# Shaping a minibinder against the Rho-GAP domain of T-cell activation Rho GTPase-activating protein

This site on the Rho-GAP domain of human T-cell activation Rho GTPase-activating protein mixes exposed aliphatic and aromatic side chains with acids and bases. A binder has to cover the greasy surfaces of its helices without stranding a charge away from water.

Target sequence: QPLSIICGDSDTLPRPIQDILTILCLKGPSTEGIFRRAANEKARKELKEELNSGDAVDLERLPVHLLAVVFKDFLRSIPRKLLSSDLFEEWMGALEMQDEEDRIEALKQVADKLPRPNLLLLKHLVYVLHLISKNSEVNRMDSSNLAICIGPNMLTLENDQSLSFEAQKDLNNKVKTLVEFLIDNCFEIF

Starting minibinder, 78 residues: HALDRAKEPLIRYIQRRMRVIKRYLESDISSDKRRRAIDIARRLMQAMINLYDGRATPRQTAREMRALWREFQRLAAE

Co-folded model of the target and the binder:
Amino acid sequence: QPLSIICGDSDTLPRPIQDILTILCLKGPSTEGIFRRAANEKARKELKEELNSGDAVDLERLPVHLLAVVFKDFLRSIPRKLLSSDLFEEWMGALEMQDEEDRIEALKQVADKLPRPNLLLLKHLVYVLHLISKNSEVNRMDSSNLAICIGPNMLTLENDQSLSFEAQKDLNNKVKTLVEFLIDNCFEIF
Amino acid sequence: HALDRAKEPLIRYIQRRMRVIKRYLESDISSDKRRRAIDIARRLMQAMINLYDGRATPRQTAREMRALWREFQRLAAE
């Protein structure tokens, strides 16, 4: 059972997802390379299977890098991704506004078009990422670094396989810029 | 802008409290105490999210966070 099916239309995230985000909030700011470092591949697959089966898992005792990697896998599994490929052009149009207050307002309006479960998850995620970014002298992960590492899991194009190398690089840069701005400005946007 | 300033003290508050809870989790405590501490941390995070959503005012958020902190202090004193 994919983790995304559990999300539903309630005002709360699935408990395993909220627990992972809580532990990332507790430990992530003090963890060097969080969201950048890899995890043991066997442990990654085993944890995903345990979570999908509904088994009780003592997540706090697991390596924090494993939780971050499994969380990124969860993001990758969301249909059309967290930020929704259907809204790609709206996200990019909002980001291109030159006046920062207009940009923030436009981004709020795009975010409000997300399905409710996506918006709820996005709010939790950017808050955690913001906290990590504010402790980057310890963890080495500022908002730019976090956006590079997590952005590809948050937004894609449906037909990105036909893109040239330069078009794919441009896409990655745009998504990185968007995610970086969302992290830095989450209190104004949300 | 004014809303951002009202939130900033609460952001600092929860950051400080999360660091204390993290240190508690690093100590030699039972599995039951671990689970309860993580539950308090989860509820602190949810209180902040409710503030983002406009489902709580800064005053309501501060009150809830202080109540959660009292729960943590009782847990730590056991």
């Amino acid at each position: 059972q994919p983790l995304s099916i559990i999300c539903g239309d309630s005002d709360t995230l699935p408990r395993p997802i909220q627990d992972i985000l809580t532990i990332l909030c507790l430990k992530g700011p003090s963890t060097e390379g969080i969201f950048r470092r890899a995890a043991n591949e066997k442990a990654r697959k085993e944890l995903k299977e345990e979570l999908n089966s509904g088994d009780a898992v003592d997540l706090e005792r697991l390596p924090v890098h494993l939780l971050a990697v499994v969380f990124k896998d969860f993001l990758r599994s969301i249909p059309r991704k967290l930020l929704s490929s259907d809204l790609f052009e709206e996200w990019m149009g909002a980001l291109e506004m030159q006046d920062e207050e207009d940009r923030i307002e436009a981004l709020k309006q795009v975010a409000d078009k997300l399905p409710r479960p996506n918006l709820l998850l996005l709010k939790h995620l950017v808050y955690v990422l913001h906290l990590i970014s504010k402790n980057s002298e310890v963890n080495r992960m500022d908002s730019s670094n976090l956006a590079i590492c997590i952005g590809p899991n948050m937004l894609t194009l449906e037909n990105d396989q036909s893109l040239s190398f330069e078009a794919q690089k441009d896409l990655n840069n745009k998504v990185k810029t968007l995610v970086e701005f969302l992290i830095d400005n989450c209190f104004e946007i949300f | 802008h004014a809303l951002d300033r009202a939130k900033e003290p609460l952001i600092r508050y929860i950051q400080r409290r999360m660091r204390v809870i993290k240190r508690y989790l690093e100590s030699d405590i039972s599995s039951d105490k671990r689970r309860r501490a993580i539950d308090i941390a989860r509820r602190l995070m949810q209180a902040m999210i409710n503030l983002y959503d406009g489902r709580a005012t800064p005053r309501q958020t501060a009150r809830e966070m202080r109540a959660l902190w009292r729960e943590f202090q009782r847990l730590a004193a056991e």

All structures were modeled, and every effect on binding is an estimate that no experiment has checked. Each variant was built on the best design so far, the baseline, and compared with it.

## M45S

M45S was predicted to diminish binding. In the binder's second helix, Met45 had reached target Leu21, Cys25, His124, Tyr127 and Val128. Serine only grazed part of this patch and was probably too short to cover it, so methionine stayed.

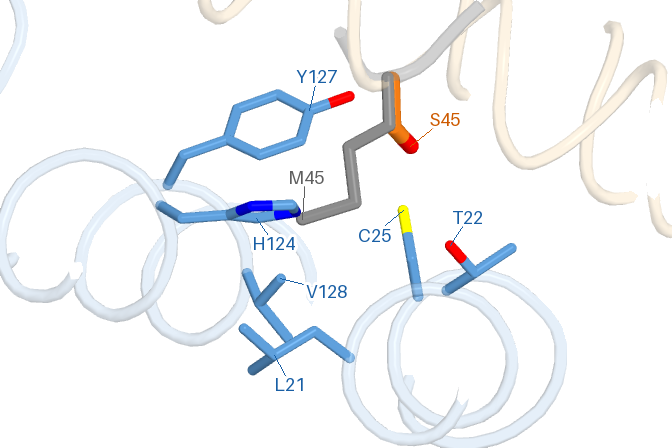
M45S near target Leu21, Cys25, His124 and Tyr127, with the old side chain gray, the new one orange and target residues blue. These views use one predicted model apiece and draw its polar contacts as dashes; the discussion ignores those that don't recur across predictions.

## Q15I

Q15I came out behind in the prediction and was dropped. Both side chains lay against target Leu131 from the first helix, so the local contacts offered no explanation. Farther away, binder Gln46 lost its hydrogen bond to target Gln18.

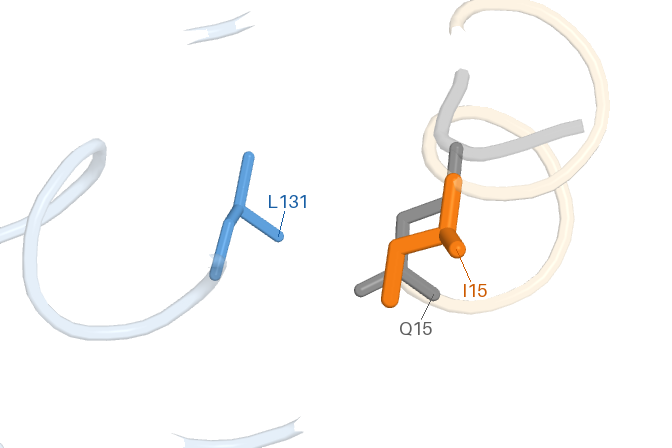
Q15I beside target Leu131.

## M18Y/L25W

Together, M18Y/L25W were predicted to diminish binding, and neither was kept. In the first helix, Tyr18 retained methionine's contacts with target Cys25 and Leu26, while Trp25 engaged target Leu26, Lys27 and Glu60, a surface leucine had hardly reached. Binder Ile38 and Ala41 lost their contacts, suggesting that the added bulk displaced the second helix.

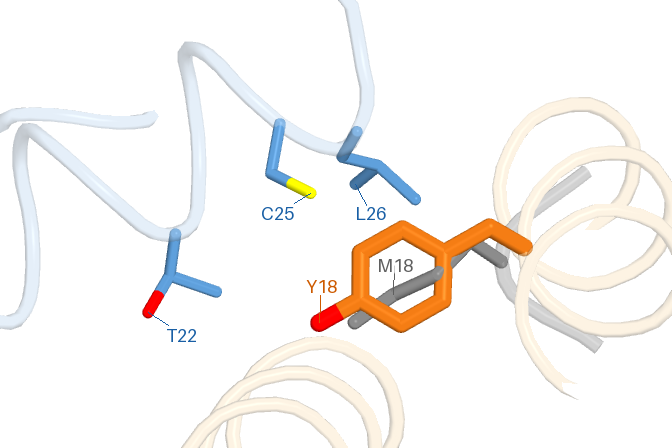
M18Y near target Thr22, Cys25 and Leu26.

## D4A/I11S/I38F

D4A/I11S/I38F came out far ahead in the prediction and became the baseline. Ala4 removed a negative charge beside target Glu188. Ser11 kept isoleucine's contact with target Phe187 and added a hydrogen bond to target Tyr127. Where Ile38 had met only target Glu60, phenylalanine also spread across target Asp19, Thr22, Ile23 and Leu26. Less repulsion, a new polar bond and broader burial could each have helped, but their shares could not be separated.

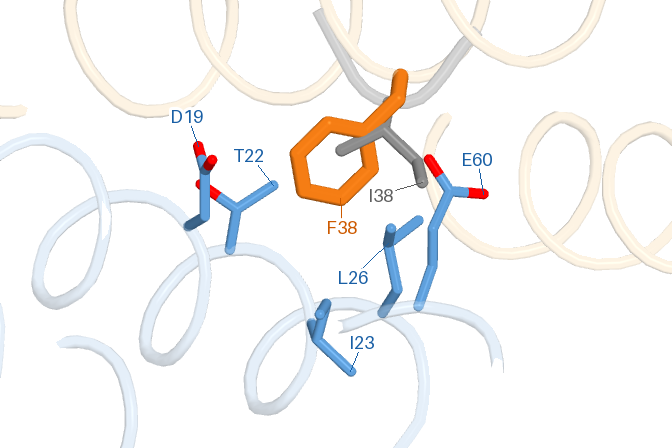
I38F among target Asp19, Thr22, Ile23, Leu26 and Glu60.

## M45S/R55D

The prediction put M45S/R55D behind, and the baseline stood. Ser45 hydrogen-bonded to target His124 but gave up methionine's contact with target Leu21. In the binder's loop, Asp55 removed a positive charge near target Arg116 without finding a steady partner. Given its earlier result alone, serine was the likelier cause.

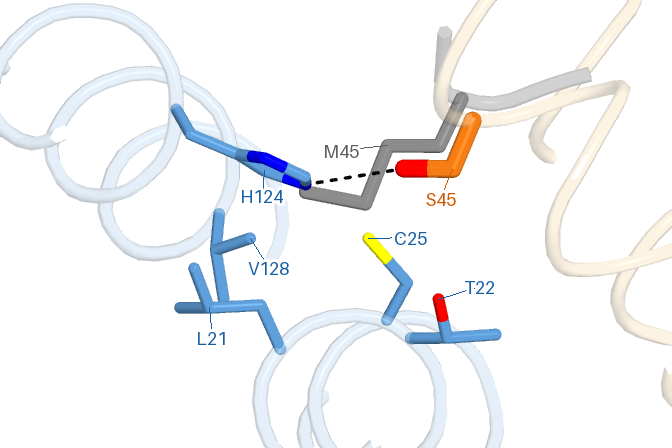
M45S facing target Leu21, Cys25 and His124.

## I14L

I14L was predicted to boost binding slightly and was carried forward. Isoleucine had only brushed target Tyr127 from the first helix, whereas leucine settled against it. Moving the branch one carbon outward apparently suited the ring better.

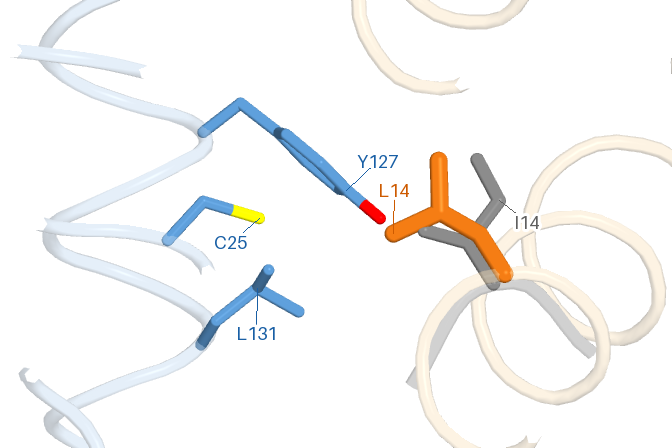
I14L near target Cys25, Tyr127 and Leu131.

## S11H/I49S/Y52D

S11H/I49S/Y52D fell far behind in the prediction and was discarded. His11 remained against target Tyr127 and Phe187, and Ser49 hydrogen-bonded to target His124, which isoleucine had simply touched. Asp52 made a backbone hydrogen bond with target Lys123 but lost tyrosine's packing against that residue and target Tyr127 and Phe187. Stripping nonpolar cover from this aromatic patch was plausibly costly, though no change was isolated.

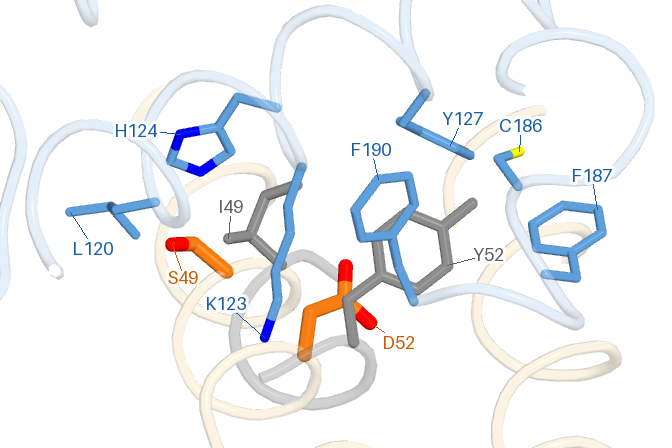
Y52D and I49S near target Lys123, His124, Tyr127 and Phe187.

## R55K

R55K left predicted binding about the same and was not adopted. The loop lysine formed a salt bridge with target Asp11 but, like arginine, sat near the positive target Arg116. Exposed ion pairs often add little because water competes for both partners.

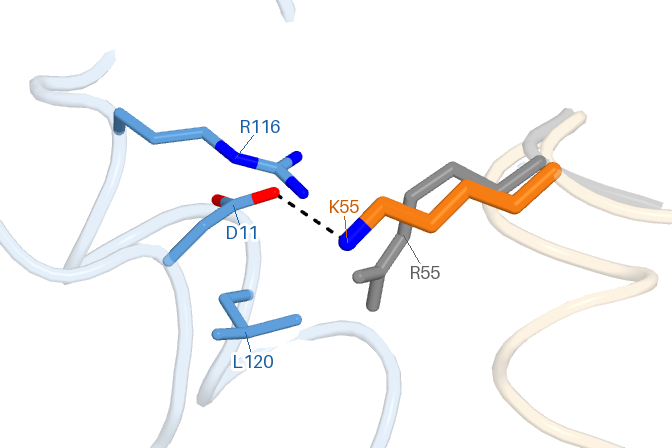
R55K with target Asp11, Arg116 and Leu120.

## K7L/Q15L/M45Y

K7L/Q15L/M45Y came out level in the prediction, leaving the baseline in place. Leu7 lost lysine's hydrogen bonds to the target backbone at Phe187 and Phe190. Leu15 reached target Pro29 as well as Leu131, and Tyr45 traded target His124 for Leu21, Thr22 and Val128 while keeping Cys25. New packing may have offset the lost bonds.

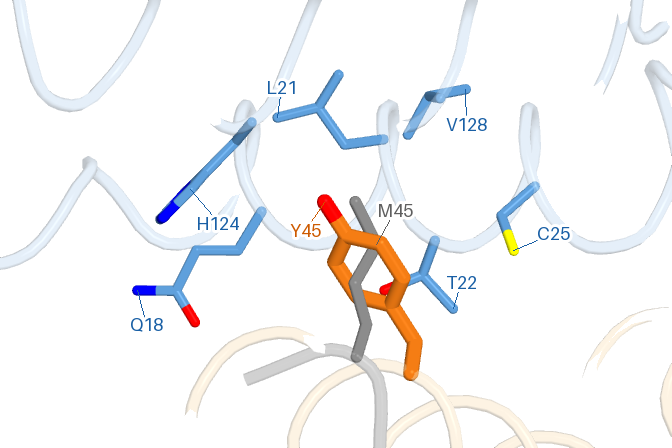
M45Y among target Leu21, Thr22, Cys25 and Val128.

## I21Y

Predicted binding hardly moved with I21Y, so isoleucine remained. Tyrosine only skimmed target Leu26, where isoleucine had rested, but binder Leu25 picked up that contact and perhaps compensated.

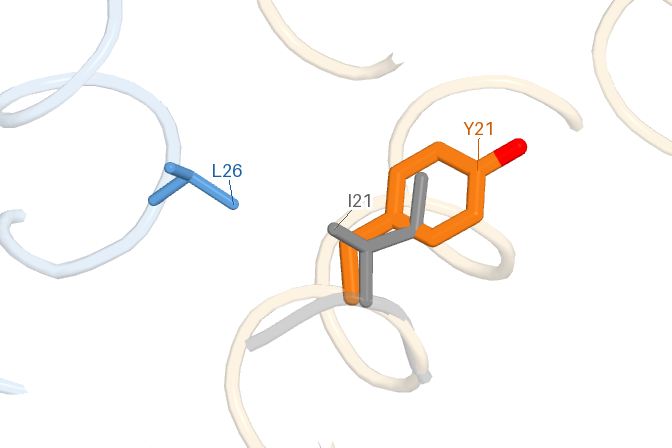
I21Y beside target Leu26.

## E8V/M18V/K22L

E8V/M18V/K22L made no appreciable difference to the prediction and was set aside. Along the first helix, Val8 still met target Phe187, and Leu22 still met target Leu26 and Lys27. The shorter Val18 held target Leu26 but lost Cys25. Much the same surface stayed covered, which may explain the tie.

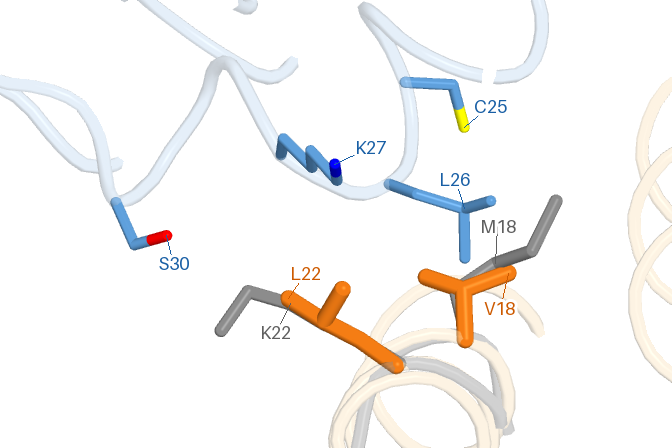
K22L and M18V near target Cys25, Leu26 and Lys27.

## S31E/Y52I

S31E/Y52I came out slightly ahead in the prediction and became the baseline. Ser31 had lacked a steady partner, while glutamate formed a salt bridge with target Arg61, albeit near the acidic target Asp58. At the other end of the second helix, Ile52 kept tyrosine's contacts with target Lys123 and Tyr127 and exchanged Phe187 for Phe190. Either change could have supplied the gain.

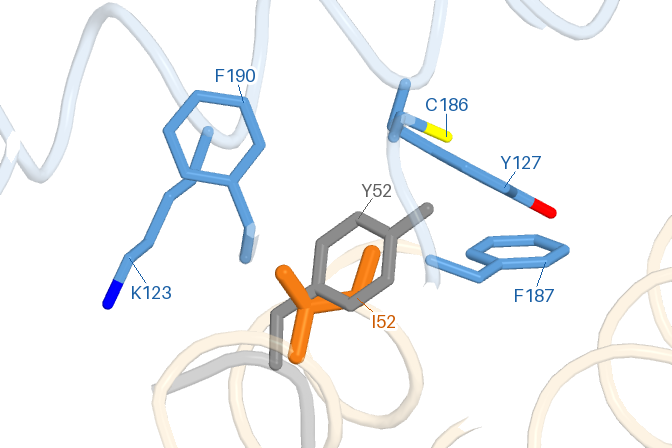
Y52I among target Lys123, Tyr127, Phe187 and Phe190.

## F38H/R42W

F38H/R42W was predicted to diminish binding slightly and was not retained. His38 hydrogen-bonded to target Asp19 and Glu60 but lost phenylalanine's contact with target Leu26. Trp42 lay against target Gln18, Thr22 and His124, giving up arginine's salt bridge to target Asp19. The new contacts seemingly fell just short of repaying those losses.

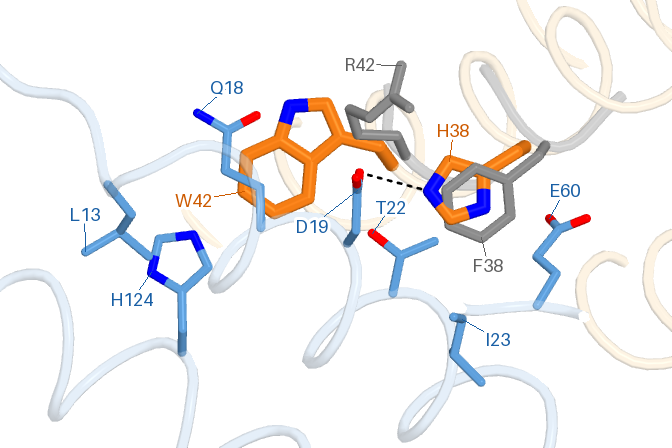
F38H and R42W near target Gln18, Asp19, Thr22, Glu60 and His124.

## A41H

With A41H, predicted binding was essentially unchanged, and alanine stayed. Histidine kept the contact with target Leu26, reached target Cys25 and hydrogen-bonded to the backbone of target Thr22. Nearby, binder Phe38 lost target Asp19 and Leu26, possibly cancelling the benefit.

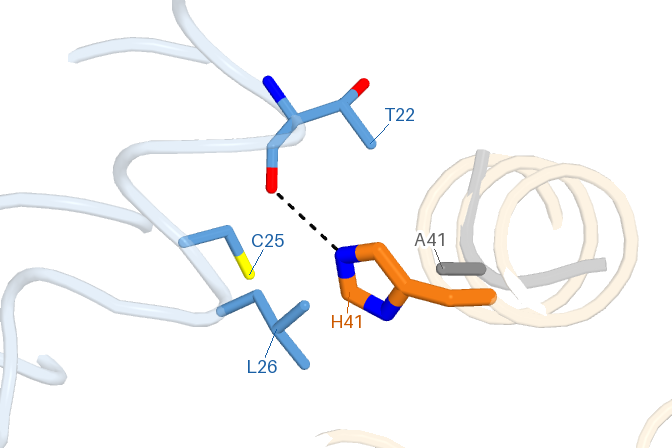
A41H facing target Thr22, Cys25 and Leu26.

## H1S/M48L

H1S/M48L tied with the baseline in the prediction and went no further. Ser1 made a backbone hydrogen bond with target Glu188, where histidine had lacked a lasting contact. Leu48 kept methionine's hold on target Tyr127 but not Phe187.

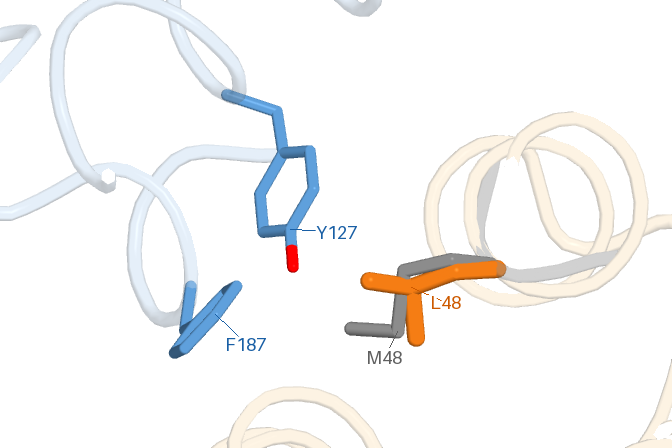
M48L beside target Tyr127 and Phe187.

## M45I/M48F/R55K

M45I/M48F/R55K was predicted neither to boost nor to diminish binding, so the baseline held. Ile45 retained target Cys25 but lost Leu21 and Thr22, Phe48 met the same target rings as methionine, and Lys55 paired with target Asp11. The second helix appeared to tolerate other sizeable nonpolar groups here.

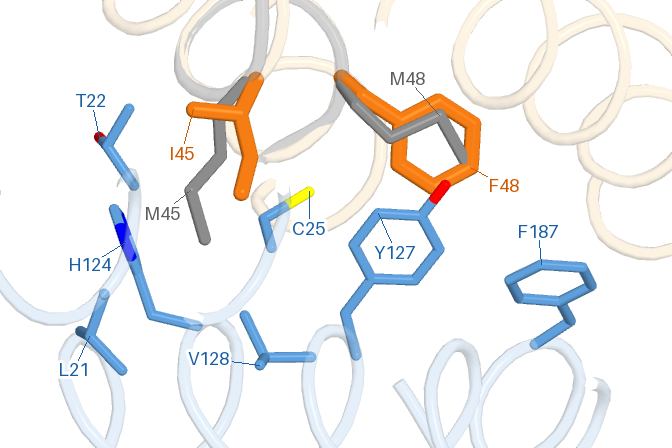
M45I and M48F near target Cys25, Tyr127 and Phe187.

## H1K/F38T

H1K/F38T came out about even in the prediction and was not kept. Neither residue at binder position 1 engaged the target steadily. Thr38 only grazed target Thr22 and Glu60, surrendering phenylalanine's broad footprint. The contacts did not explain this tolerance, which cautioned against crediting Phe38 alone for the earlier large gain.

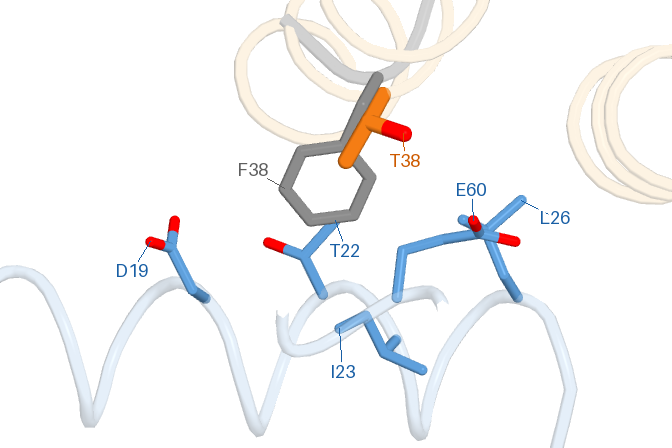
F38T among target Asp19, Thr22, Ile23, Leu26 and Glu60.

## I49F/I52L

I49F/I52L had little effect on predicted binding, and both isoleucines remained. Phe49 kept target His124 but lost Tyr127. Leu52 stayed against target Tyr127, shifted from target Phe190 to Phe187 and made a backbone hydrogen bond with target Lys123. Nonpolar character seemed to matter more than exact shape.

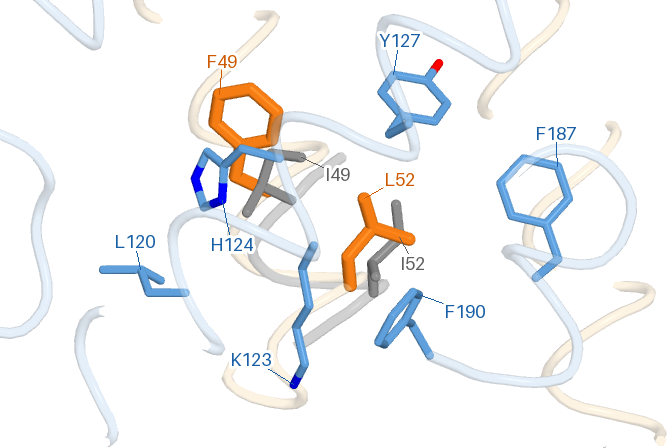
I52L and I49F near target Lys123, His124, Tyr127 and Phe187.

## M45Q

M45Q matched the baseline in the prediction without replacing it. Like methionine, glutamine lay against target Thr22 and Cys25, and it added hydrogen bonds to the target backbone at Leu21 and Thr22. Set beside serine's results on earlier baselines, this suggested that a polar residue could serve if it reached far enough.

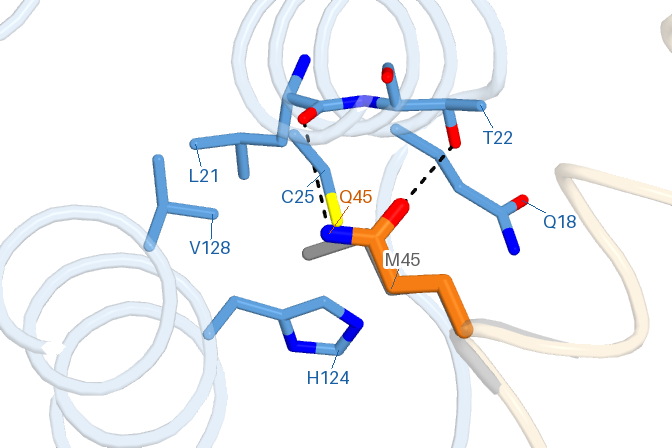
M45Q facing target Leu21, Thr22 and Cys25.

## The design with D4A/I11S/I14L/S31E/I38F/Y52I

The best design carried D4A/I11S/I14L/S31E/I38F/Y52I. It came out far ahead of the start in the prediction, with a confidently modeled interface.

Final sequence: HALARAKEPLSRYLQRRMRVIKRYLESDISEDKRRRAFDIARRLMQAMINLIDGRATPRQTAREMRALWREFQRLAAE

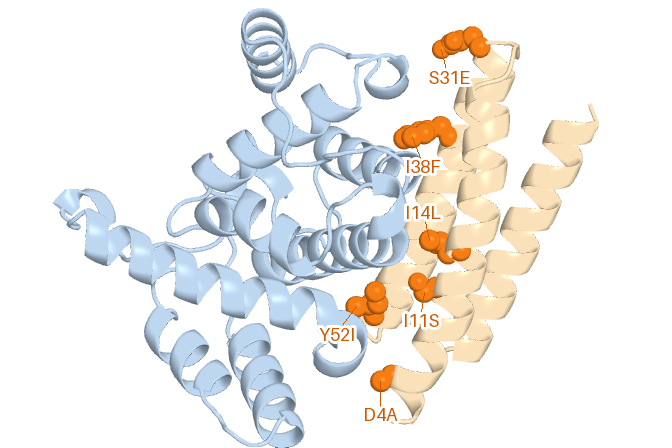
The final complex, with the target pale blue, the binder pale orange and side chains that differ from the start as orange spheres.

## What the target wants from a binder

The predictions favored two helices covering two patches. Around target Tyr127 and Phe187, they favored leucine at binder position 14 and substantial nonpolar side chains at 48, 49 and 52, with no need for a ring at 52. The patch around target Thr22, Cys25 and Leu26 was covered by binder positions 18, 21, 38, 41 and 45, mostly with nonpolar groups. Position 45 appeared to need reach, which methionine or glutamine supplied.

The largest predicted gain came jointly from an uncharged residue at binder position 4, a small hydrogen-bonding one at 11 and phenylalanine at 38. At the rim, binder Glu31, Arg34, Arg42 and Asp53 found opposite charges, although an extra salt bridge did not guarantee a gain.

The predictions argued against serine at binder position 45 and isoleucine at 15. They also disfavored large aromatics at 18 and 25 together and, most strongly, short polar residues at 49 and 52 combined with histidine at 11.